# Reading a Binding Site on a Sulfur Carrier Protein, One Mutation at a Time

What would a small protein have to do to hold on to a phenylalanine that sits in a loop, with an arginine close by? That pair belongs to the target here, the molybdopterin synthase sulfur carrier subunit from Rotaria, a small protein that carries sulfur for building the molybdenum cofactor. The structures and the verdicts on binding below all come from computation; none has been measured at the bench.

Target sequence: MSSIQVTILYFGRLRELVGTSSEKLDFDPSISYTSQTILARIIENRPILKSILISNCFRLAVNQEYLPESDFVKFNKQSEIALLPPFGGG

Starting binder, 90 residues: MGFENFTPEDLIYALKVYRDPERDFRSFARAVRNRLYVHYEEGKLTAEQVEEAIEEVKKKRRRFAGKFPTKHFSEFIEQLEELLEKVRAQ

In silico complex, binder last:
């Protein structure tokens, strides 16, 4: 009753490490999440991602909008989370 | 960790989620363009994909018109239109 499945989208290197472009992950729709708590949940589910996500400043997009680090979000059944790499000056 | 291993569809997603006030758009646009050119050189980029990328940047330009300088969006659109001509000529 108190959880919903949210789609996680993996791109580039993350897709290679996980072996899939997407997956469903349970979130509590009554909780306000931050980037930090979202990443913690993803790493708990996929420990292989810990080192790459911690050592790089990956950005999160929720429902096709970047989530600022200071913002909160609540999820629903149509929610999606994208893990995107930092953008360098190349 | 830039856009290495990003497909054209992945790059279009990145364009959709980008928010200019929070990042240097010039660096982001250059990274996207460079990766699209790699796909073009490999024969893996379609006109439809470039057209979709152009439309996403035009949406950003309209969204931020009057709020932030839009010159860099217009420059990027011009660069993507040049790429579109190259793709159509294949």
């Amino acid at each position: 009753m108190s959880s919903i499945q949210v789609t996680i989208l993996y791109f580039g290197r993350l897709r290679e490490l996980v072996g899939t472009s997407s997956e469903k992950l349970d979130f509590d729709p009554s909780i306000s999440y931050t980037s930090q708590t979202i990443l913690a949940r993803i790493i708990e589910n996929r420990p292989i991602l810990k080192s790459i996500l911690i050592s790089n400043c990956f950005r999160l997009a929720v429902n096709q909008e970047y989530l600022p680090e200071s913002d909160f979000v609540k999820f629903n059944k149509q929610s999606e989370i994208a893990l995107l790499p930092p953008f360098g000056g190349g | 960790m830039g856009f290495e291993n990003f497909t054209p569809e992945d790059l279009i997603y990145a364009l959709k989620v980008y928010r200019d006030p929070e990042r240097d758009f010039r660096s982001f646009a250059r990274a996207v363009r460079n990766r699209l050119y790699v796909h073009y050189e490999e024969g893996k980029l379609t006109a439809e994909q470039v057209e979709e990328a152009i439309e996403e940047v035009k949406k950003k330009r309209r969204r931020f018109a009057g709020k932030f300088p839009t010159k860099h969006f217009s420059e990027f659109i011009e660069q993507l239109e040049e790429l579109l001509e190259k793709v159509r000529a294949q």

The phenylalanine is target Phe11, and the arginine is target Arg15. Around them lie target Leu9, Ala82 and Leu84 on strands, and the loop residues Gln64, Glu65, Tyr66, Pro85 and Phe87. In the starting model, the binder meets this surface mainly with its N-terminal loop and first helix: binder Phe6, Asp10 and Tyr13 all touch Phe11. Each design below is compared with the reference, meaning the best design so far.

## 1. Tyr13 to His, Arg30 to Asp

Binder Tyr13, on the first helix, lies against target Leu9, Phe11, Gln64 and Ala82 and hydrogen-bonds to Glu80. Binder Arg30, on the second helix, has no lasting contact with the target. Is the variant carrying both mutations worth pursuing for binding?

No, it is predicted to bind worse, and the starting design remains the reference. His13 keeps only Phe11, and the hydrogen bond to Glu80 is gone. A likely reason is that histidine's smaller ring covers less of this patch than tyrosine's. Asp30 still makes no lasting contact.

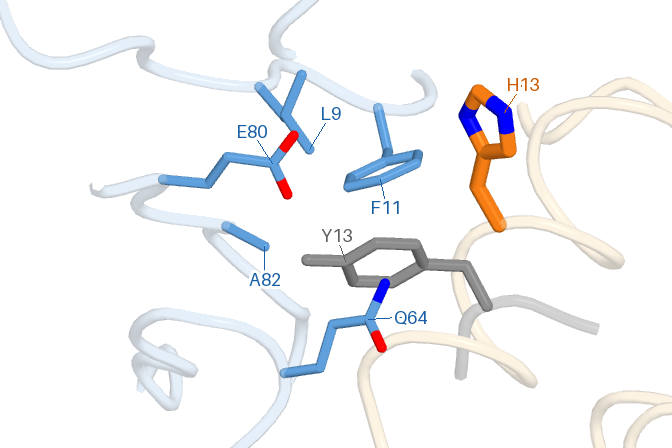
Tyr13 to His, with the old side chain in gray, the new one in orange and target residues Leu9, Phe11, Gln64, Glu80 and Ala82 in blue. Here and below, any dashes link polar atoms that lie close in one sampled model; the text follows the consensus of the predictions, so the two can differ.

## 2. Tyr18 to Phe, Arg23 to Glu

Binder Tyr18, in the loop after the first helix, only grazes target Tyr66 and Phe87. Binder Arg23, further along that loop, has no lasting partner. If both mutations were made, would binding to the target suffer?

No, it is expected to hold steady, and the reference does not change. Phe18 now rests against Phe87, while Glu23 stays without a partner. The tyrosine's hydroxyl had no hydrogen bond to the target, which probably explains why losing it costs so little.

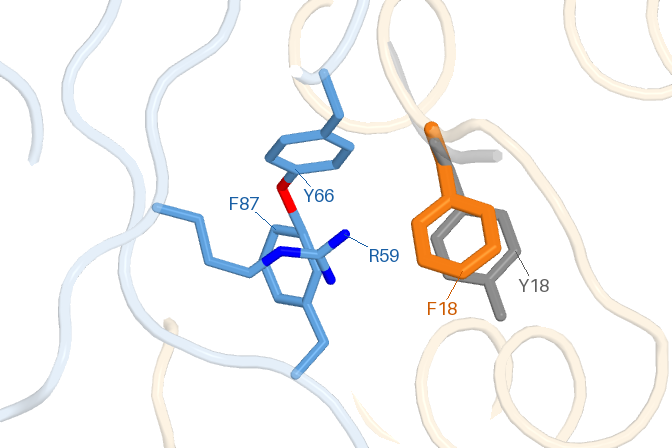
Tyr18 to Phe, shown with target residues Arg59, Tyr66 and Phe87.

## 3. Asp10 to Glu, Tyr18 to Phe

Binder Asp10, on the first helix, touches target Phe11 and forms a salt bridge with Arg15. Tyr18 is again the loosely placed loop residue near Tyr66 and Phe87. Briefly: these two mutations and binding?

The pair improves it, according to the prediction, and this design becomes the reference with both mutations carried forward. Glu10 keeps Phe11 and the salt bridge, and its side chain adds a hydrogen bond to the backbone of target Gly12. Glutamate's extra length plausibly allows this additional contact. Phe18 makes only slight contact with Tyr66.

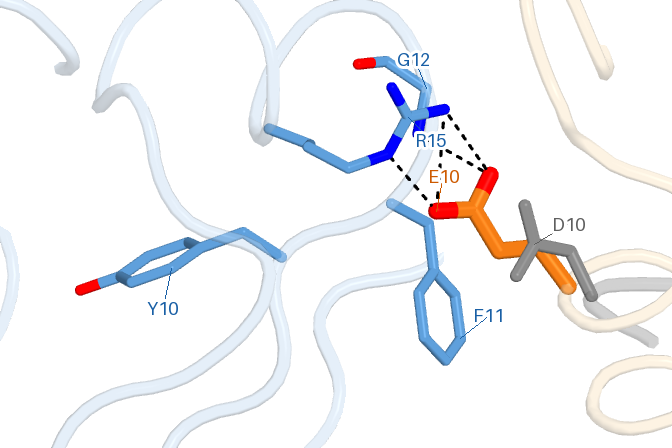
Asp10 to Glu, shown with target residues Tyr10, Phe11, Gly12 and Arg15.

## 4. Asn5 to Asp, Val17 to Ile

Binder Asn5, in the N-terminal loop, sits against target Gly12 and Glu16. It hydrogen-bonds to Glu16, and its backbone does the same with Arg15. Binder Val17, near the end of the first helix, nestles among target Ala61, Gln64, Tyr66 and Leu84. Does the variant outperform the reference at binding?

No, it is predicted to underperform by a wide margin, so the reference stands. Asp5 keeps Gly12 and the backbone bond but loses Glu16; Ile17 gives up Ala61 and reaches Phe87. Repulsion between Asp5 and the equally negative Glu16 may contribute, though the two mutations cannot be separated here.

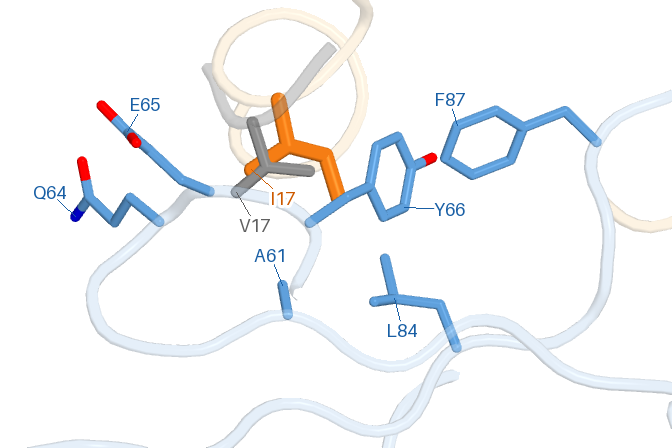
Val17 to Ile, shown with target residues Ala61, Gln64, Glu65, Tyr66, Leu84 and Phe87.

## 5. Phe3 to Tyr, Glu10 to Asp

Binder Phe3, in the N-terminal loop, leans on target Pro85 and Phe87. Glu10 holds Phe11, the backbone of Gly12 and the salt bridge with Arg15. Is this variant worth pursuing for binding?

No, the model expects it to bind worse, and the reference is kept. Tyr3 has the same neighbors as Phe3 had. Asp10 retains Phe11 and Arg15 but loses the hydrogen bond to Gly12, probably because its side chain is shorter. Binder Asn5 also loses its contact with Glu16 and its backbone bond to Arg15.

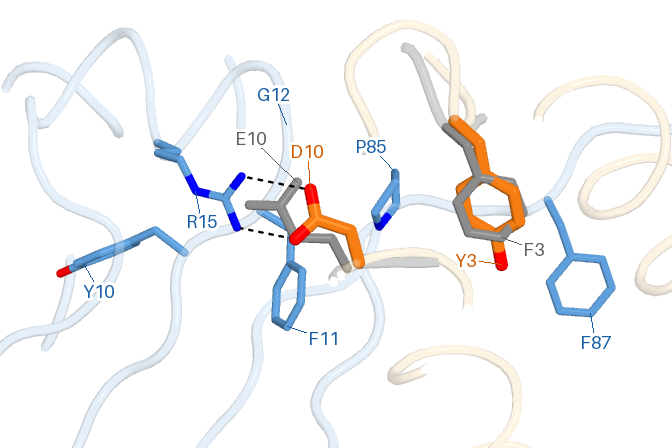
Glu10 to Asp and Phe3 to Tyr, shown with target residues Tyr10, Phe11, Gly12, Arg15, Pro85 and Phe87.

## 6. Lys16 to Arg, Thr70 to Val

Binder Lys16, on the first helix, brushes target Gln64. Binder Thr70, on the last helix, has no lasting contact with the target. If these mutations were made, would binding suffer?

No, little change is predicted, and the reference stays in place. Arg16 brushes Gln64 just as lysine did, and Val70 remains without a target partner. Exchanging one positive side chain for another at a marginal contact would be expected to matter little.

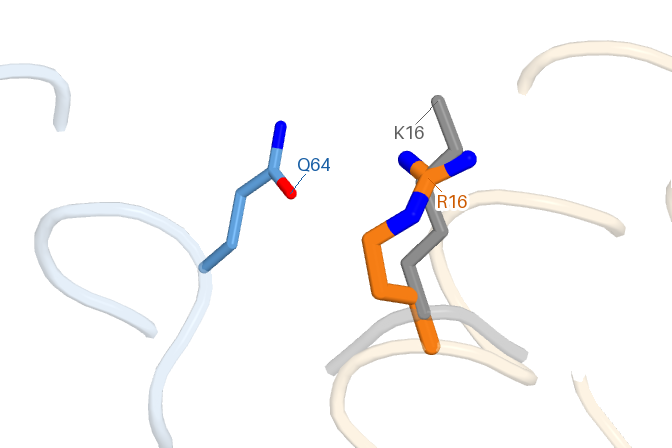
Lys16 to Arg, shown with target residue Gln64.

## 7. Glu4 to Met, Phe6 to Ile

Both positions are in the binder's N-terminal loop. Glu4 comes only lightly near target Gly12 and Arg13, whereas Phe6 is lodged among Phe11, Gly12, Leu84 and Pro85. Briefly: this pair and binding?

It impairs binding severely, by prediction, and the reference is unchanged. Ile6 keeps only Pro85, and Met4 has no lasting contact. The smaller, non-aromatic isoleucine probably fills the space beside Phe11 poorly, although Glu4 changed at the same time.

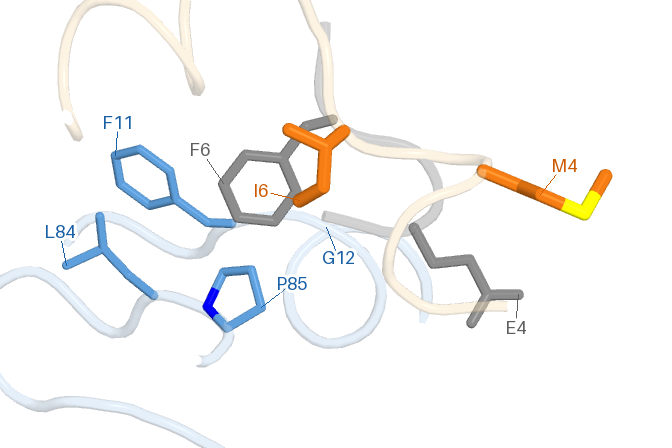
Phe6 to Ile and Glu4 to Met, shown with target residues Phe11, Gly12, Leu84 and Pro85.

## 8. Glu10 to Leu, Val17 to Ala

Glu10 supplies the salt bridge to target Arg15, the hydrogen bond to the Gly12 backbone and contact with Phe11. Val17 fills the space among Ala61, Gln64, Tyr66 and Leu84. Does the variant outperform the reference at binding?

No, it is predicted to fall far short, and the reference holds. The binder settles differently on the target. Leu10 touches Phe11, Leu84 and Pro85, while neighboring Glu9 takes up a salt bridge with Arg15. Ala17 meets Glu65 and Tyr66, with a backbone hydrogen bond to the latter. Leucine's lack of charge and alanine's small size both look unfavorable, but their shares are unknown.

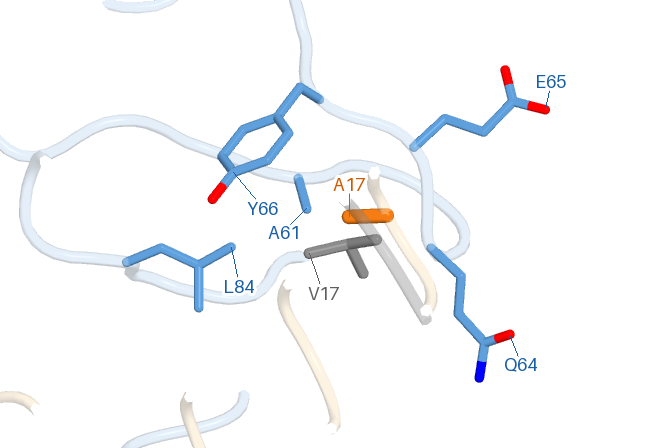
Val17 to Ala, shown with target residues Ala61, Gln64, Glu65, Tyr66 and Leu84.

## 9. Gly2 to Pro, Asn5 to Gly

Binder Gly2, near the start of the chain, only skims target Pro85. Asn5 has its hydrogen bond to Glu16, contact with Gly12 and a backbone bond to Arg15. Is the variant worth pursuing for binding?

Not for binding; it is predicted to be about equal, so neither mutation is carried forward. Pro2 now sits against Phe87. Gly5 has no side chain to reach Glu16, yet its backbone still bonds to Arg15, which may be the more useful part of this contact.

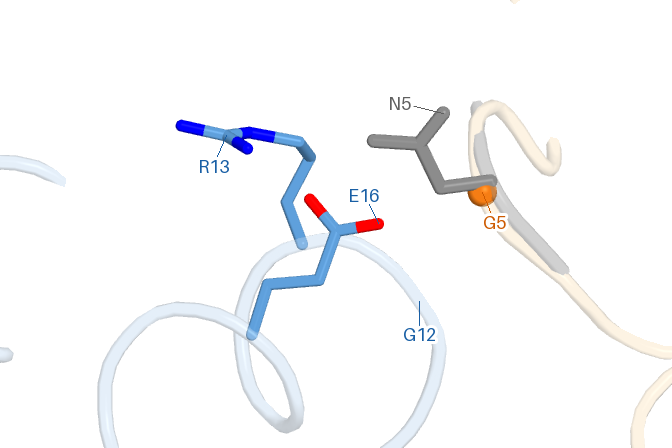
Asn5 to Gly, shown with target residues Gly12, Arg13 and Glu16.

## 10. Glu10 to Lys, Phe28 to Ala

Glu10 still pairs with target Arg15 and bonds to Gly12. Binder Phe28, on the second helix, lies against target Phe87. If both were mutated, would binding suffer?

Yes, and heavily, according to the prediction; the reference remains. The model no longer places the binder reliably, so the new contacts cannot be read. Lysine would put a positive charge where Arg15 favors a negative one, a probable problem, but the loss of the aromatic ring at position 28 may also matter.

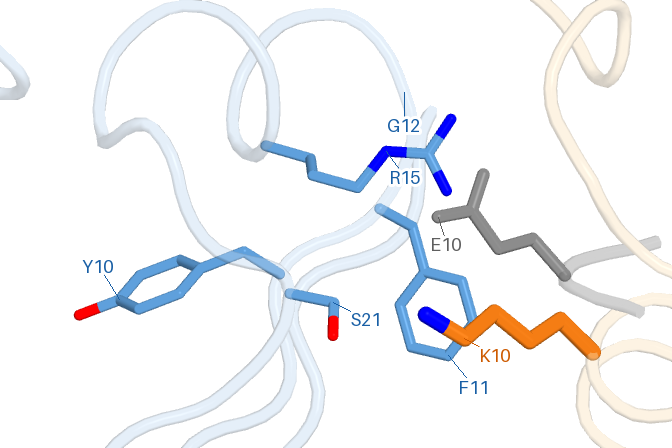
Glu10 to Lys, shown with target residues Tyr10, Phe11, Gly12, Arg15 and Ser21.

## 11. Arg19 to Pro, Phe25 to Val

Binder Arg19, in the loop after the first helix, forms a salt bridge with target Glu65. Binder Phe25, on the second helix, has no lasting contact with the target. Briefly: these mutations and binding?

They improve it, by prediction, and the design becomes the new reference with both carried forward. Pro19 has only a faint contact with Tyr66, and Val25 has none that lasts. Since a salt bridge disappears and nothing visible replaces it, the contacts do not explain the gain.

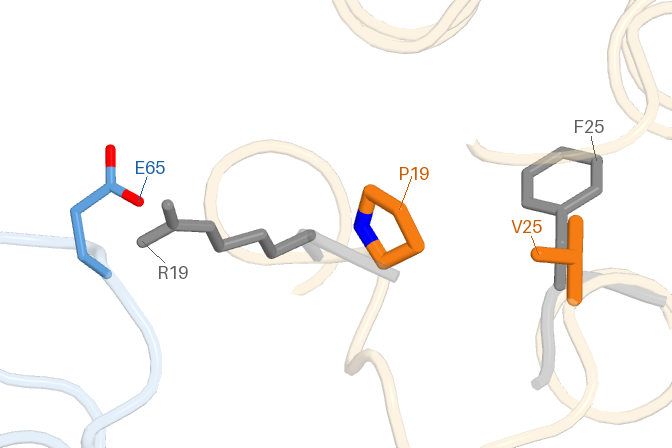
Arg19 to Pro and Phe25 to Val, shown with target residue Glu65.

## 12. Thr7 to Trp, Val17 to Trp

Binder Thr7, just before the first helix, has a faint contact with target Arg15. Val17 occupies its usual place among Ala61, Gln64, Tyr66 and Leu84. Does this variant outperform the reference at binding?

No, it is predicted to underperform badly, and the reference stays. No dependable placement of the binder emerges, so neither tryptophan's contacts can be described. Tryptophan is much larger than valine and may simply not fit at position 17; the part played by Trp7 is unclear.

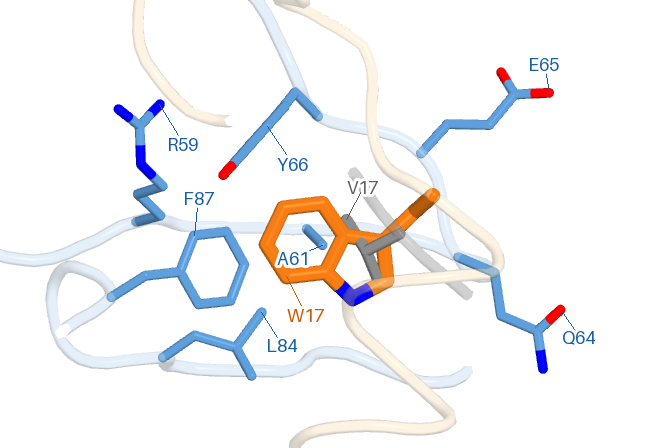
Val17 to Trp, shown with target residues Arg59, Ala61, Gln64, Glu65, Tyr66, Leu84 and Phe87.

## 13. Glu22 to Asp, Arg23 to Asp

Both residues are in the loop between the binder's first two helices. Glu22 forms a salt bridge with target Arg59. Arg23 lies against Pro86 and Phe87 and its side chain hydrogen-bonds to the backbone of Pro85, despite sitting near the equally positive Arg59. Is the variant worth pursuing for binding?

No, much worse binding is predicted, and the reference is retained. The binder moves on the target, and neither aspartate keeps a lasting contact. Both new side chains are shorter, which may leave them unable to replace what was lost.

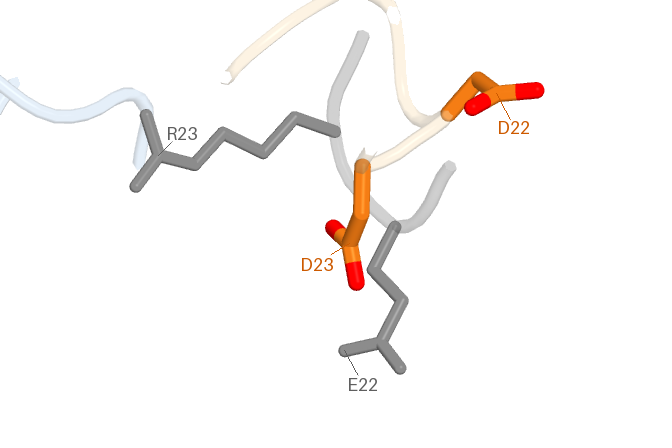
Arg23 to Asp and Glu22 to Asp, with the old binder laid onto the new pose; no target residue is close enough to be drawn.

## 14. Asn5 to Gly, Tyr40 to Leu

Asn5 again offers its side chain to target Glu16 and its backbone to Arg15. Binder Tyr40, on the second helix, has no lasting contact with the target. If these mutations were made, would binding suffer?

No, binding is predicted to improve, and this design becomes the reference with both mutations carried forward. Gly5 keeps the backbone bond to Arg15, and Leu40 stays clear of the target. The contacts do not account for the gain, and Asn5 to Gly brought none when paired with Gly2 to Pro.

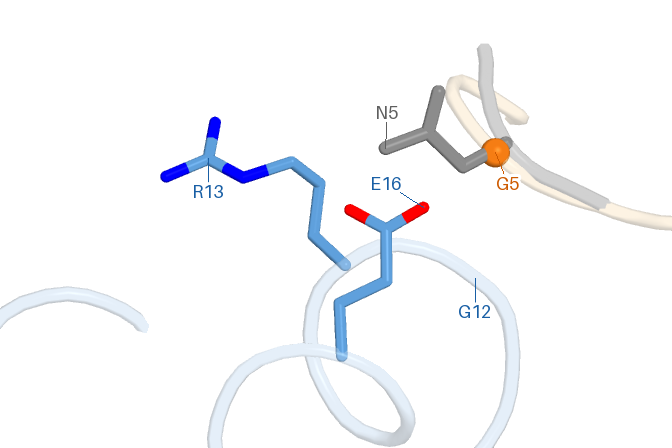
Asn5 to Gly, shown with target residues Gly12, Arg13 and Glu16.

## 15. Glu10 to Arg, Asp20 to Glu

Glu10 keeps its salt bridge to target Arg15 and its bond to the Gly12 backbone. Binder Asp20, in the loop after the first helix, forms a salt bridge with Arg59 and rests on Tyr66. Briefly: this pair and binding?

It impairs binding greatly, the model predicts, and the reference is unchanged. The binder again lacks a trustworthy placement. Arg10 would probably repel Arg15, while the effect of lengthening Asp20 cannot be told apart from it.

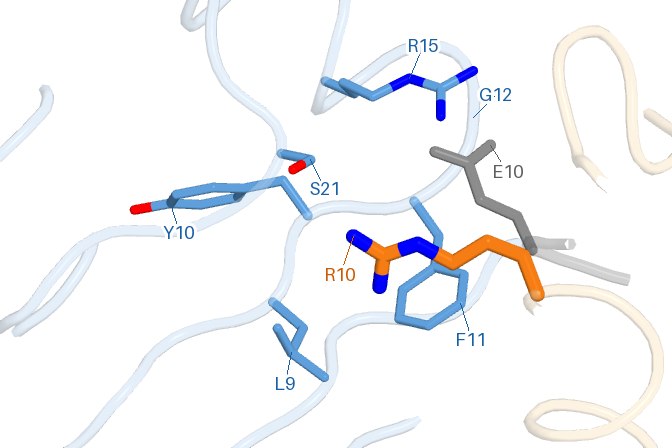
Glu10 to Arg, shown with target residues Leu9, Tyr10, Phe11, Gly12, Arg15 and Ser21.

## 16. Glu22 to Met, Ala31 to Met

Glu22 holds its salt bridge with target Arg59, and binder Ala31, on the second helix, lightly meets Phe87. Does the variant outperform the reference at binding?

No, it is predicted to underperform, and the reference stays. Met22 has no lasting contact, and Met31 makes only a slight one with Pro86. Methionine carries no charge to pair with Arg59, a plausible reason for the loss, though Ala31 changed too.

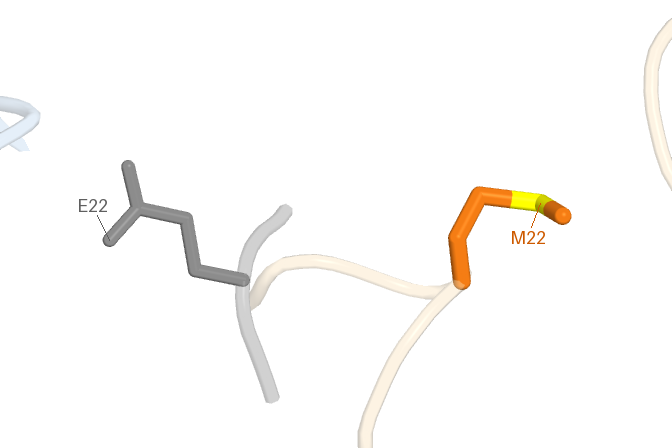
Glu22 to Met, with the old binder laid onto the new pose; no target residue is close enough to be drawn.

## Where does this leave the binder?

The best design overall is the one with Asn5 to Gly and Tyr40 to Leu, added to Asp10 to Glu, Tyr18 to Phe, Arg19 to Pro and Phe25 to Val. It is predicted to bind far better than the starting design.

Final binder sequence: MGFEGFTPEELIYALKVFPDPERDVRSFARAVRNRLYVHLEEGKLTAEQVEEAIEEVKKKRRRFAGKFPTKHFSEFIEQLEELLEKVRAQ

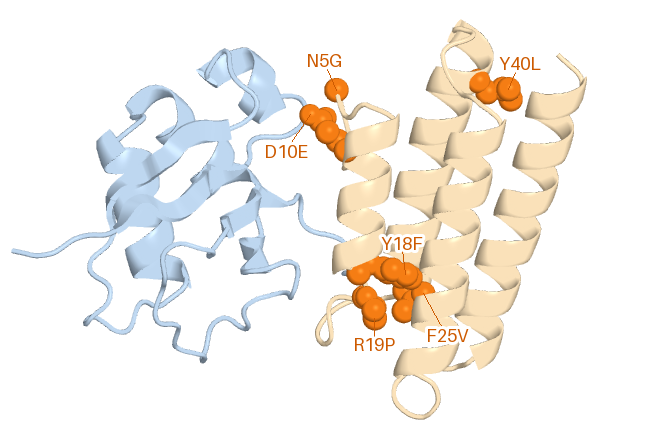
The whole final complex, with the target in pale blue, the binder in pale orange and the side chains that differ from the start as orange spheres.

## What does this target want from a binder?

The predictions favor a negative side chain at binder position 10, facing target Arg15, and glutamate over the shorter aspartate. Leucine, lysine and arginine there all belong to designs predicted to be far worse, though each had a partner mutation.

Beside it, they favor large aromatic side chains around target Phe11: phenylalanine at position 6 and tyrosine at 13, where a hydrogen bond to Glu80 adds to the contact. Position 17 seems to want valine's middling size, since alanine, isoleucine and tryptophan all appear in much weaker designs, again never alone.

Near target Arg59, acidic residues at positions 20 and 22 look useful, and replacing Glu22 with methionine or aspartate coincides with losses. Phenylalanines at 3 and 28 offer contact with Pro85 and Phe87, respectively, but their importance is less certain. At position 5, glycine is tolerated and keeps the backbone bond to Arg15, while aspartate, close to Glu16, is best avoided.

Not every contact earns its place: the salt bridge from Arg19 to Glu65 disappears in a design predicted to be better. What the predictions favor overall is a well-filled aromatic patch at Phe11, negative charge toward Arg15 and Arg59, and no positive charge at position 10.